Designing a nanobody against putative RNase MJ0127

The target is putative RNase MJ0127 from Methanocaldococcus jannaschii.

Target sequence: MPKKDVRAFLYDILENMKDIIDFTNDMTFDEFLKDKKTQKAVIRSLEVIGEAVKNLPEDFINKYPQVPWKGMARLRDKLIHHYFGINYEIIWDIVINKVPNDIKEIEEIIKDIEGEDENSI

Starting nanobody and first template, numbered sequentially: QVQLVESGGGLVQPGGSLRLSCAASGRFFSLFKMNWVRQPPGKGLEWVSGIEGLSGTTTYADSVEGRFTIIRDNDKKMVYLQMTSLKTEDTAVYYCARTRLRTGELVYEGQGTQVTVSS

Predicted structure:
Amino acid sequence: MPKKDVRAFLYDILENMKDIIDFTNDMTFDEFLKDKKTQKAVIRSLEVIGEAVKNLPEDFINKYPQVPWKGMARLRDKLIHHYFGINYEIIWDIVINKVPNDIKEIEEIIKDIEGEDENSI
Amino acid sequence: QVQLVESGGGLVQPGGSLRLSCAASGRFFSLFKMNWVRQPPGKGLEWVSGIEGLSGTTTYADSVEGRFTIIRDNDKKMVYLQMTSLKTEDTAVYYCARTRLRTGELVYEGQGTQVTVSS
């Protein structure tokens, strides 16, 4: 897989994580529970993240084990129970406790990859 | 709902110093780049300085570099602008602004604070 393709997926992941933070910065959980537009936007962003992670090569994933890639790829399965519907408590936990750190890790990975390209000229 | 509150402006003579403060809210403050932007009398907004949330990297407009210092305190959710060697051209209303993570758009939510540099 060319590094250009991997960066495209990483930027998709990063942009959607940043959207999630921008959408929820001003909210409490109670406010989130009442805001259906924000709920749908966050869920869509998590789905896009999961799909983008599924396109990352296994050797790339193994190079950066500090990121929970497999958990990201299965986000939809974690969030939606077809009988009980959407688990908003799990969504909120991901937003508050996972996404901020994952942004940091993805940005560091992008810098590492872009530094490799600069050095390989 | 007001999420950014600027303070610390005032009247100061040329060559003087002043420190502006910006009180912020929001649970993700430490992730956002924070900025000072000013509006001189009768003119549009002019970006002054920015400080990255994660790296802490600072940047400055050419007109203020070497004279102004932007500082953040993530624990207190505060941003400061330490201004020295003030000039009459620095007279403006100063606003604190958050940069949206995704778009880079500046978000203004405060009233600003007036800085007047005059003899």

All structures and binding effects here are computed, and it would take experiments to confirm them.

What does F to N at binder position 32 do?

Result: The mutant comes out far behind in the prediction. F32 rests against target I21 and N25, whereas with N32 the binder cannot be placed reliably. A small polar amide probably cannot replace the ring's nonpolar surface.

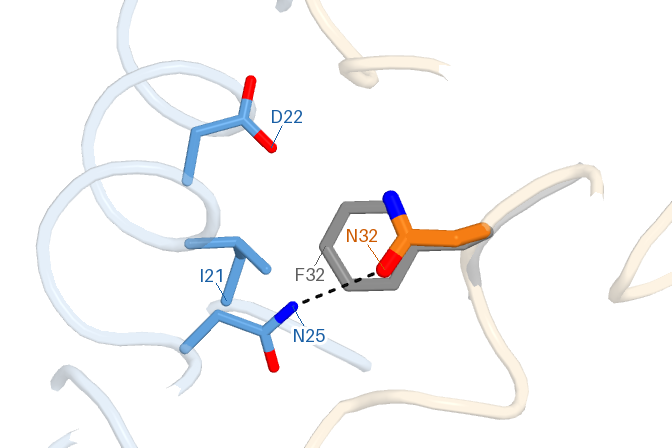
F to N at position 32 near target I21, D22 and N25, with the old side chain gray, the new one orange and target residues blue. Dashes in these pictures mark polar contacts in a single prediction; some don't hold up in repeat predictions, and the text doesn't count them.

How does R to H at position 100 fare?

Result: It comes out about level with the template, which stays. Binder R100 only grazes target D22, while H100 lies against it and forms a hydrogen bond. Binder Q3 gains a hydrogen bond to target N25, but binder R102 loses its packing and salt bridge with target E15, so the changes may cancel.

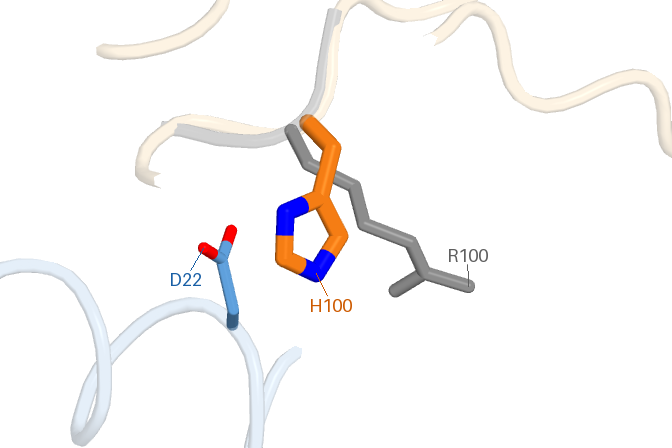
R to H at position 100, with target D22.

What about L to I at position 31?

Result: The prediction puts this mutant behind. Binder L31 touches target I21 and P100, and the I31 mutant has no dependable pose. Isoleucine is equally large but branches nearer the backbone, which may fit this spot less well.

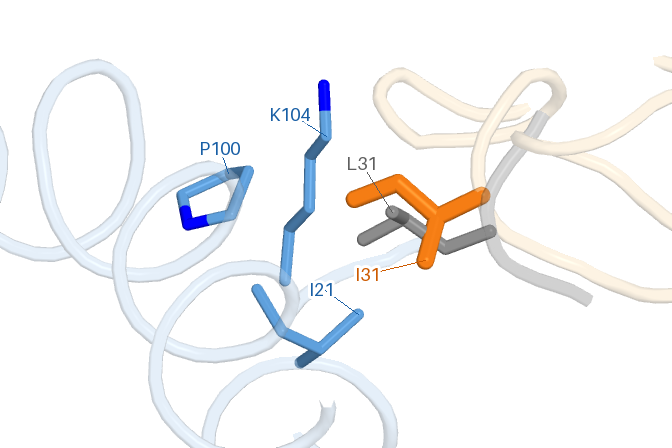
L to I at position 31, with target I21, P100 and K104.

What happens with R to N at position 98 plus L to Y at position 101?

Result: The pair finishes roughly even and is not kept. Binder N98 gives up a faint contact with target N25. Y101 retains leucine's packing on target K18 and I21 and its backbone hydrogen bond to D22, though not its packing there. Binder R27 gains hydrogen bonds to target N25, while binder F28 leaves target I96. Neither substitution's effect can be separated out.

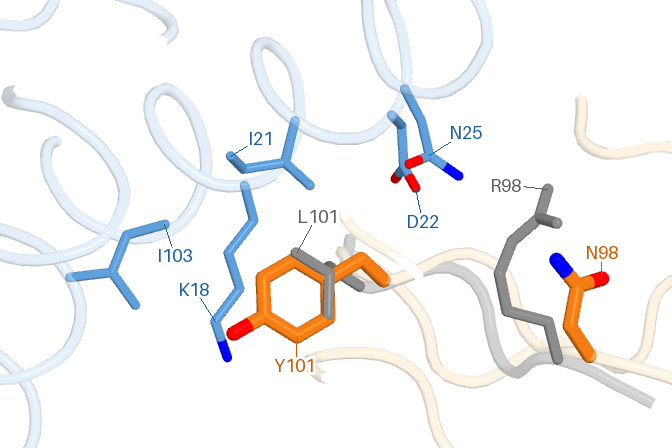
R to N at position 98 and L to Y at position 101, with target K18, I21, D22, N25 and I103.

Where does G to Y at position 26 land?

Result: It comes out ahead in the prediction and becomes the template. Both residues merely brush target N25, and binder F32 loses its contact with target I21, so the contacts do not explain the gain.

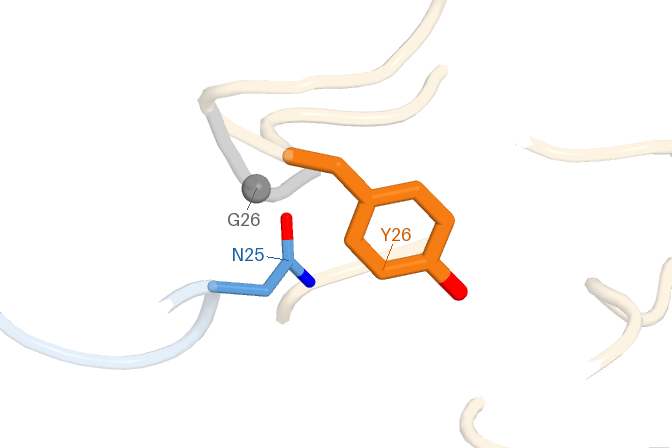
G to Y at position 26, with target N25.

What follows from L to W at position 101?

Result: This mutant falls behind. Binder L101 nestles among K18, I21 and D22 on a target helix, but tryptophan yields no trustworthy placement. Its double ring may be too bulky for the site.

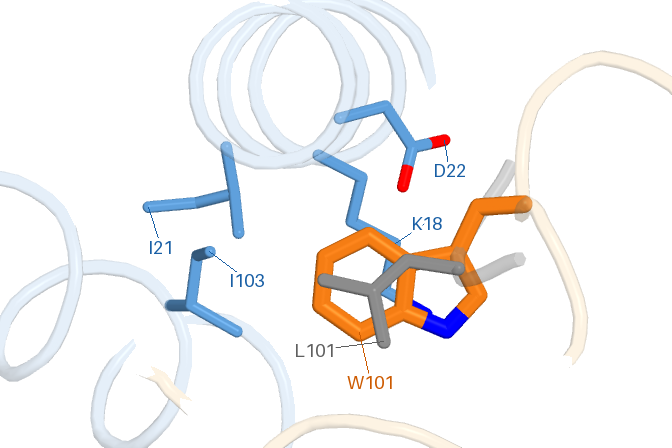
L to W at position 101, with target K18, I21, D22 and I103.

How does F to R at position 32 compare?

Result: The prediction leaves it far behind. In this template binder F32 still lies against target N25, and with arginine the pose becomes uncertain. A flexible, charged chain seems a poor stand-in for the nonpolar ring.

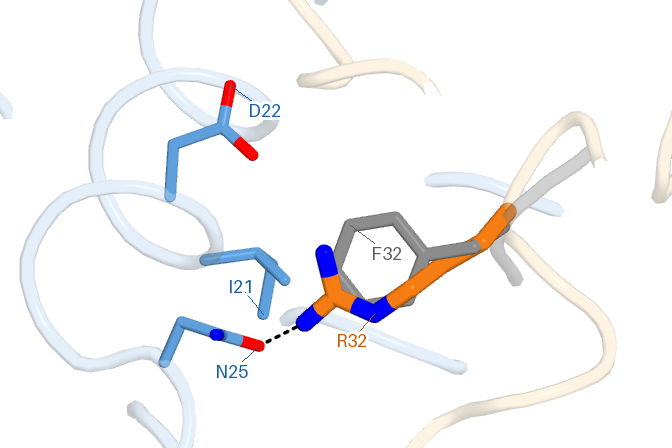
F to R at position 32, with target I21, D22 and N25.

And L to R at position 101?

Result: The mutant ends far behind, with no reliable pose. Although target D22 could in principle attract arginine, the leucine also covers target I21 and K18, where a positive charge is probably unwelcome.

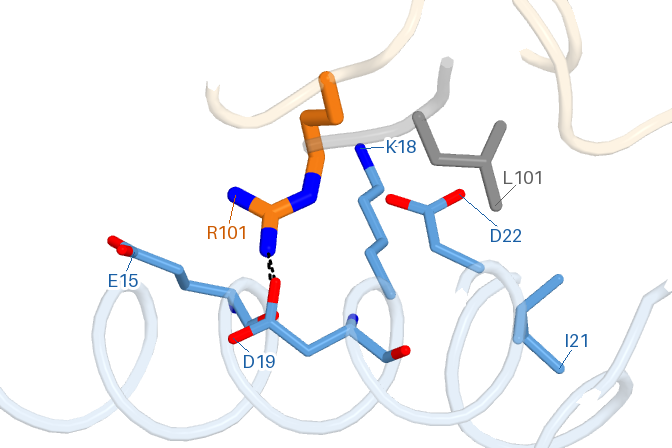
L to R at position 101, with target E15, K18, D19, I21 and D22.

What comes of F to K at position 28 together with L to K at position 101?

Result: The pair comes out far behind in the prediction and cannot be positioned with confidence. Binder F28 spans target I21, N25, I96 and P100, and binder L101 also meets I21. Charges on this largely nonpolar surface are a likely cause, though either substitution could be responsible.

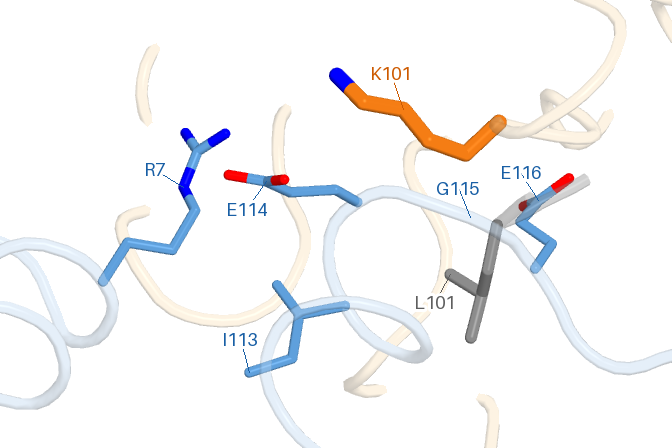
L to K at position 101, with the old binder laid onto the new pose and target R7, I113, E114, G115 and E116.

What do Y to H at position 26 and F to I at position 28 do together?

Result: They put the mutant far behind. In the template, binder Y26 skims target N25 and F28 makes broad contact, while the mutant finds no convincing pose. Losing either side chain might matter, and the pair does not reveal which.

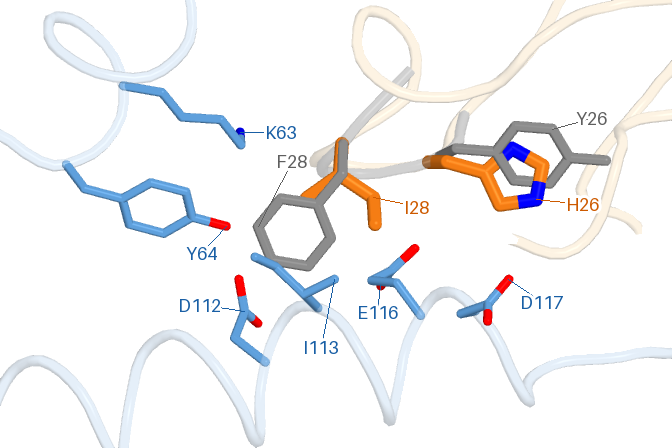
Y to H at position 26 and F to I at position 28, with the old binder laid onto the new pose and target K63, Y64, D112, I113, E116 and D117.

How does R to K at position 100 turn out?

Result: The mutant moves ahead in the prediction and is the new template. Binder K100 settles against target D22, which arginine hardly reached. The slimmer lysine may bring the same positive charge more comfortably alongside this acidic residue.

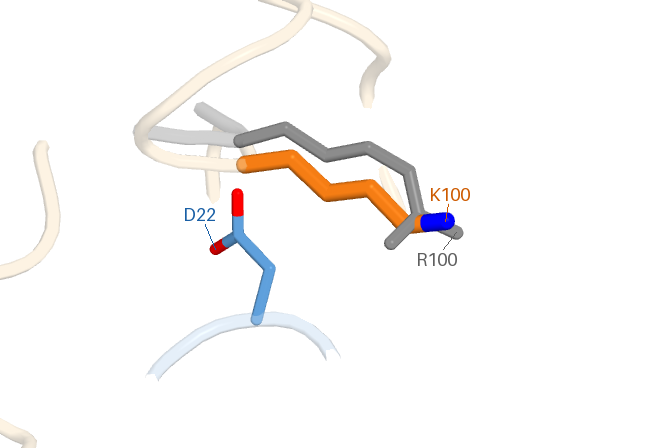
R to K at position 100, with target D22.

What about F to Q at position 28 with K to Y at position 100?

Result: This pair comes out ahead, and both substitutions are carried forward. Of the target residues that F28 touched, Q28 keeps only P100, while Y100 packs against target D22 as lysine did. Binder R27 gains hydrogen bonds to the backbone of target T24 and N25, and binder L31 reaches target I103. These gains may outweigh the lost ring, but neither substitution can be credited alone.

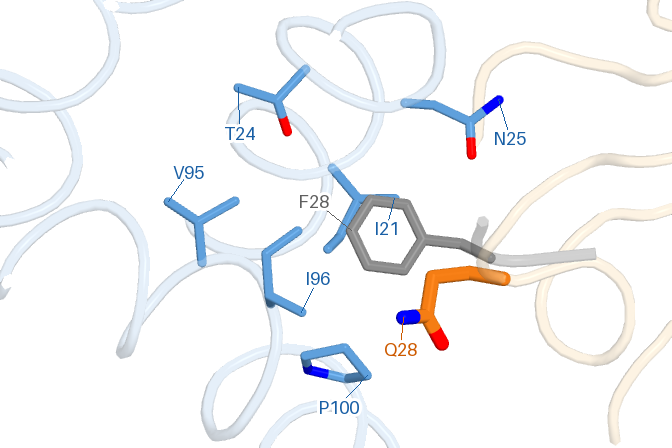
F to Q at position 28, with target I21, T24, N25, V95, I96 and P100.

What is the effect of F to Y at position 32?

Result: It comes out behind in the prediction. Binder Y32 keeps the packing against target N25 and adds a hydrogen bond to it, so the contacts do not account for the setback. Partly burying the hydroxyl may cost more than the bond returns.

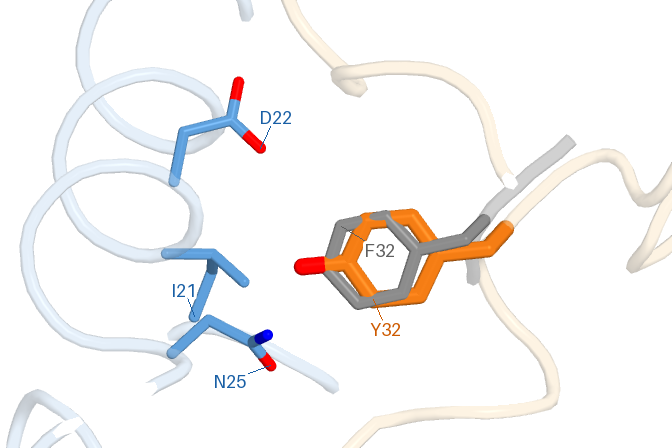
F to Y at position 32, with target I21, D22 and N25.

How does L to S at position 54 fare?

Result: The mutant is about level, and the template stays. Binder L54 leans on target K104, whereas the shorter serine scarcely reaches K104 and E107. New hydrogen bonds, from binder S30 to target K104 and from binder Q28 to the backbone of target I96, may compensate.

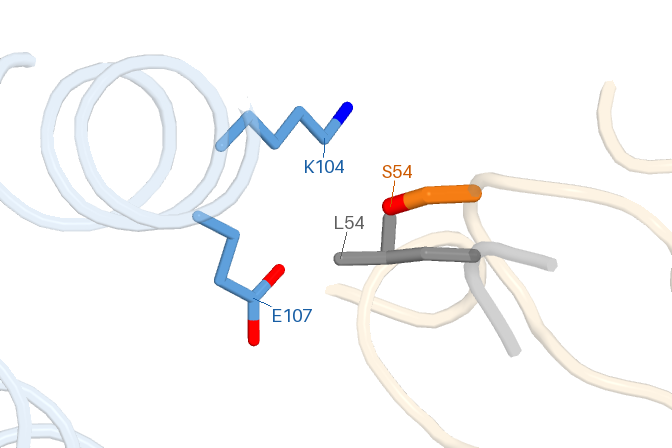
L to S at position 54, with target K104 and E107.

And L to N at position 54?

Result: The prediction is essentially unchanged, so leucine remains. Binder N54 still rests on target K104, suggesting that this contact does not require a hydrophobic residue. Binder R27 loses its bond to the backbone of target N25, and binder L31 leaves target I103, at little apparent cost.

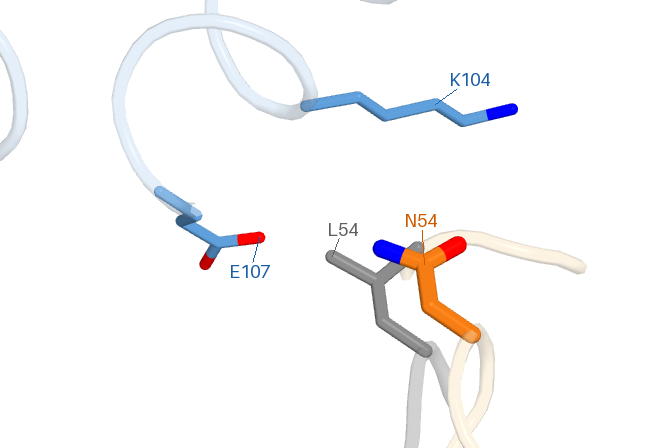
L to N at position 54, with target K104 and E107.

What does F to N at position 32 do on the current template?

Result: It comes out behind, by less than on the starting design. Binder N32 trades packing on target N25 for a hydrogen bond. Among other shifts, binder R102 loses its salt bridge to target D19 and binder L31 loses target I103. Again, a polar contact seems not to make up for the nonpolar ring.

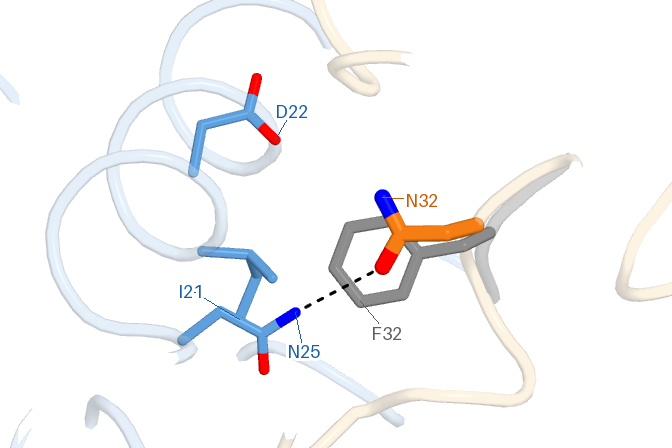
F to N at position 32, with target I21, D22 and N25.

Where does L to Q at position 101 land?

Result: The mutant lands far behind in the prediction. Leucine's fit against target K18, I21 and D22 gives way to an uncertain pose. Glutamine is uncharged and similar in size, which points to polarity as the likely problem.

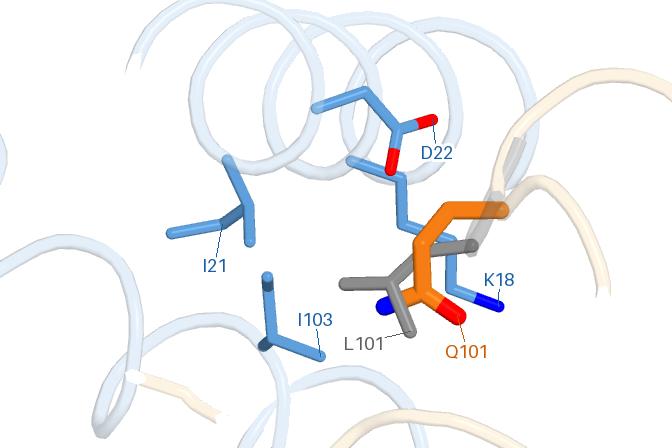
L to Q at position 101, with target K18, I21, D22 and I103.

The best design carries G to Y at position 26, F to Q at position 28 and R to Y at position 100. It comes out far ahead of the start in the prediction, with moderate confidence in its modelled interface.

Final sequence: QVQLVESGGGLVQPGGSLRLSCAASYRQFSLFKMNWVRQPPGKGLEWVSGIEGLSGTTTYADSVEGRFTIIRDNDKKMVYLQMTSLKTEDTAVYYCARTYLRTGELVYEGQGTQVTVSS

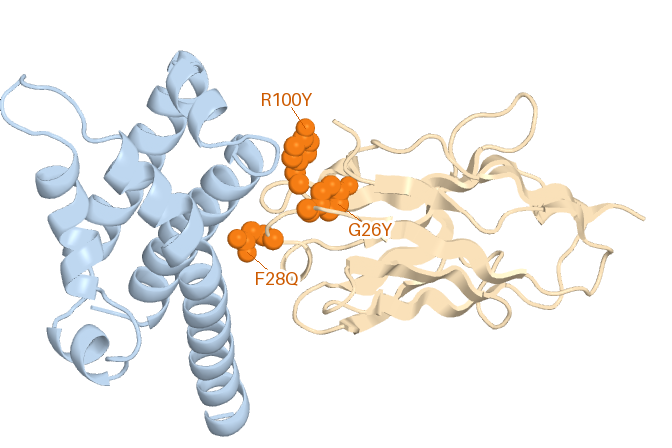
The whole final complex, with the target pale blue, the binder pale orange and side chains that differ from the start as orange spheres.

Against this target, the predictions favor a moderately sized nonpolar residue at binder position 101, lying against target K18, I21 and D22. Leucine serves, and tyrosine is tolerated in a paired substitution. They also favor phenylalanine at 32 beside target N25, and leucine over isoleucine at 31 near target P100. Binder R102 forms salt bridges with target E15 and D19, and binder R27 bonds to the backbone of target T24, N25 and M27, though neither arginine is tested by substitution.

Tyrosine at binder position 26 helps for unclear reasons. Position 100 benefits from lysine against target D22, and further from tyrosine when paired with glutamine at 28, while position 54 accepts small polar residues. The predictions argue against charged, amide or very bulky side chains at 101, and against polar replacements at 32, even those that add a hydrogen bond.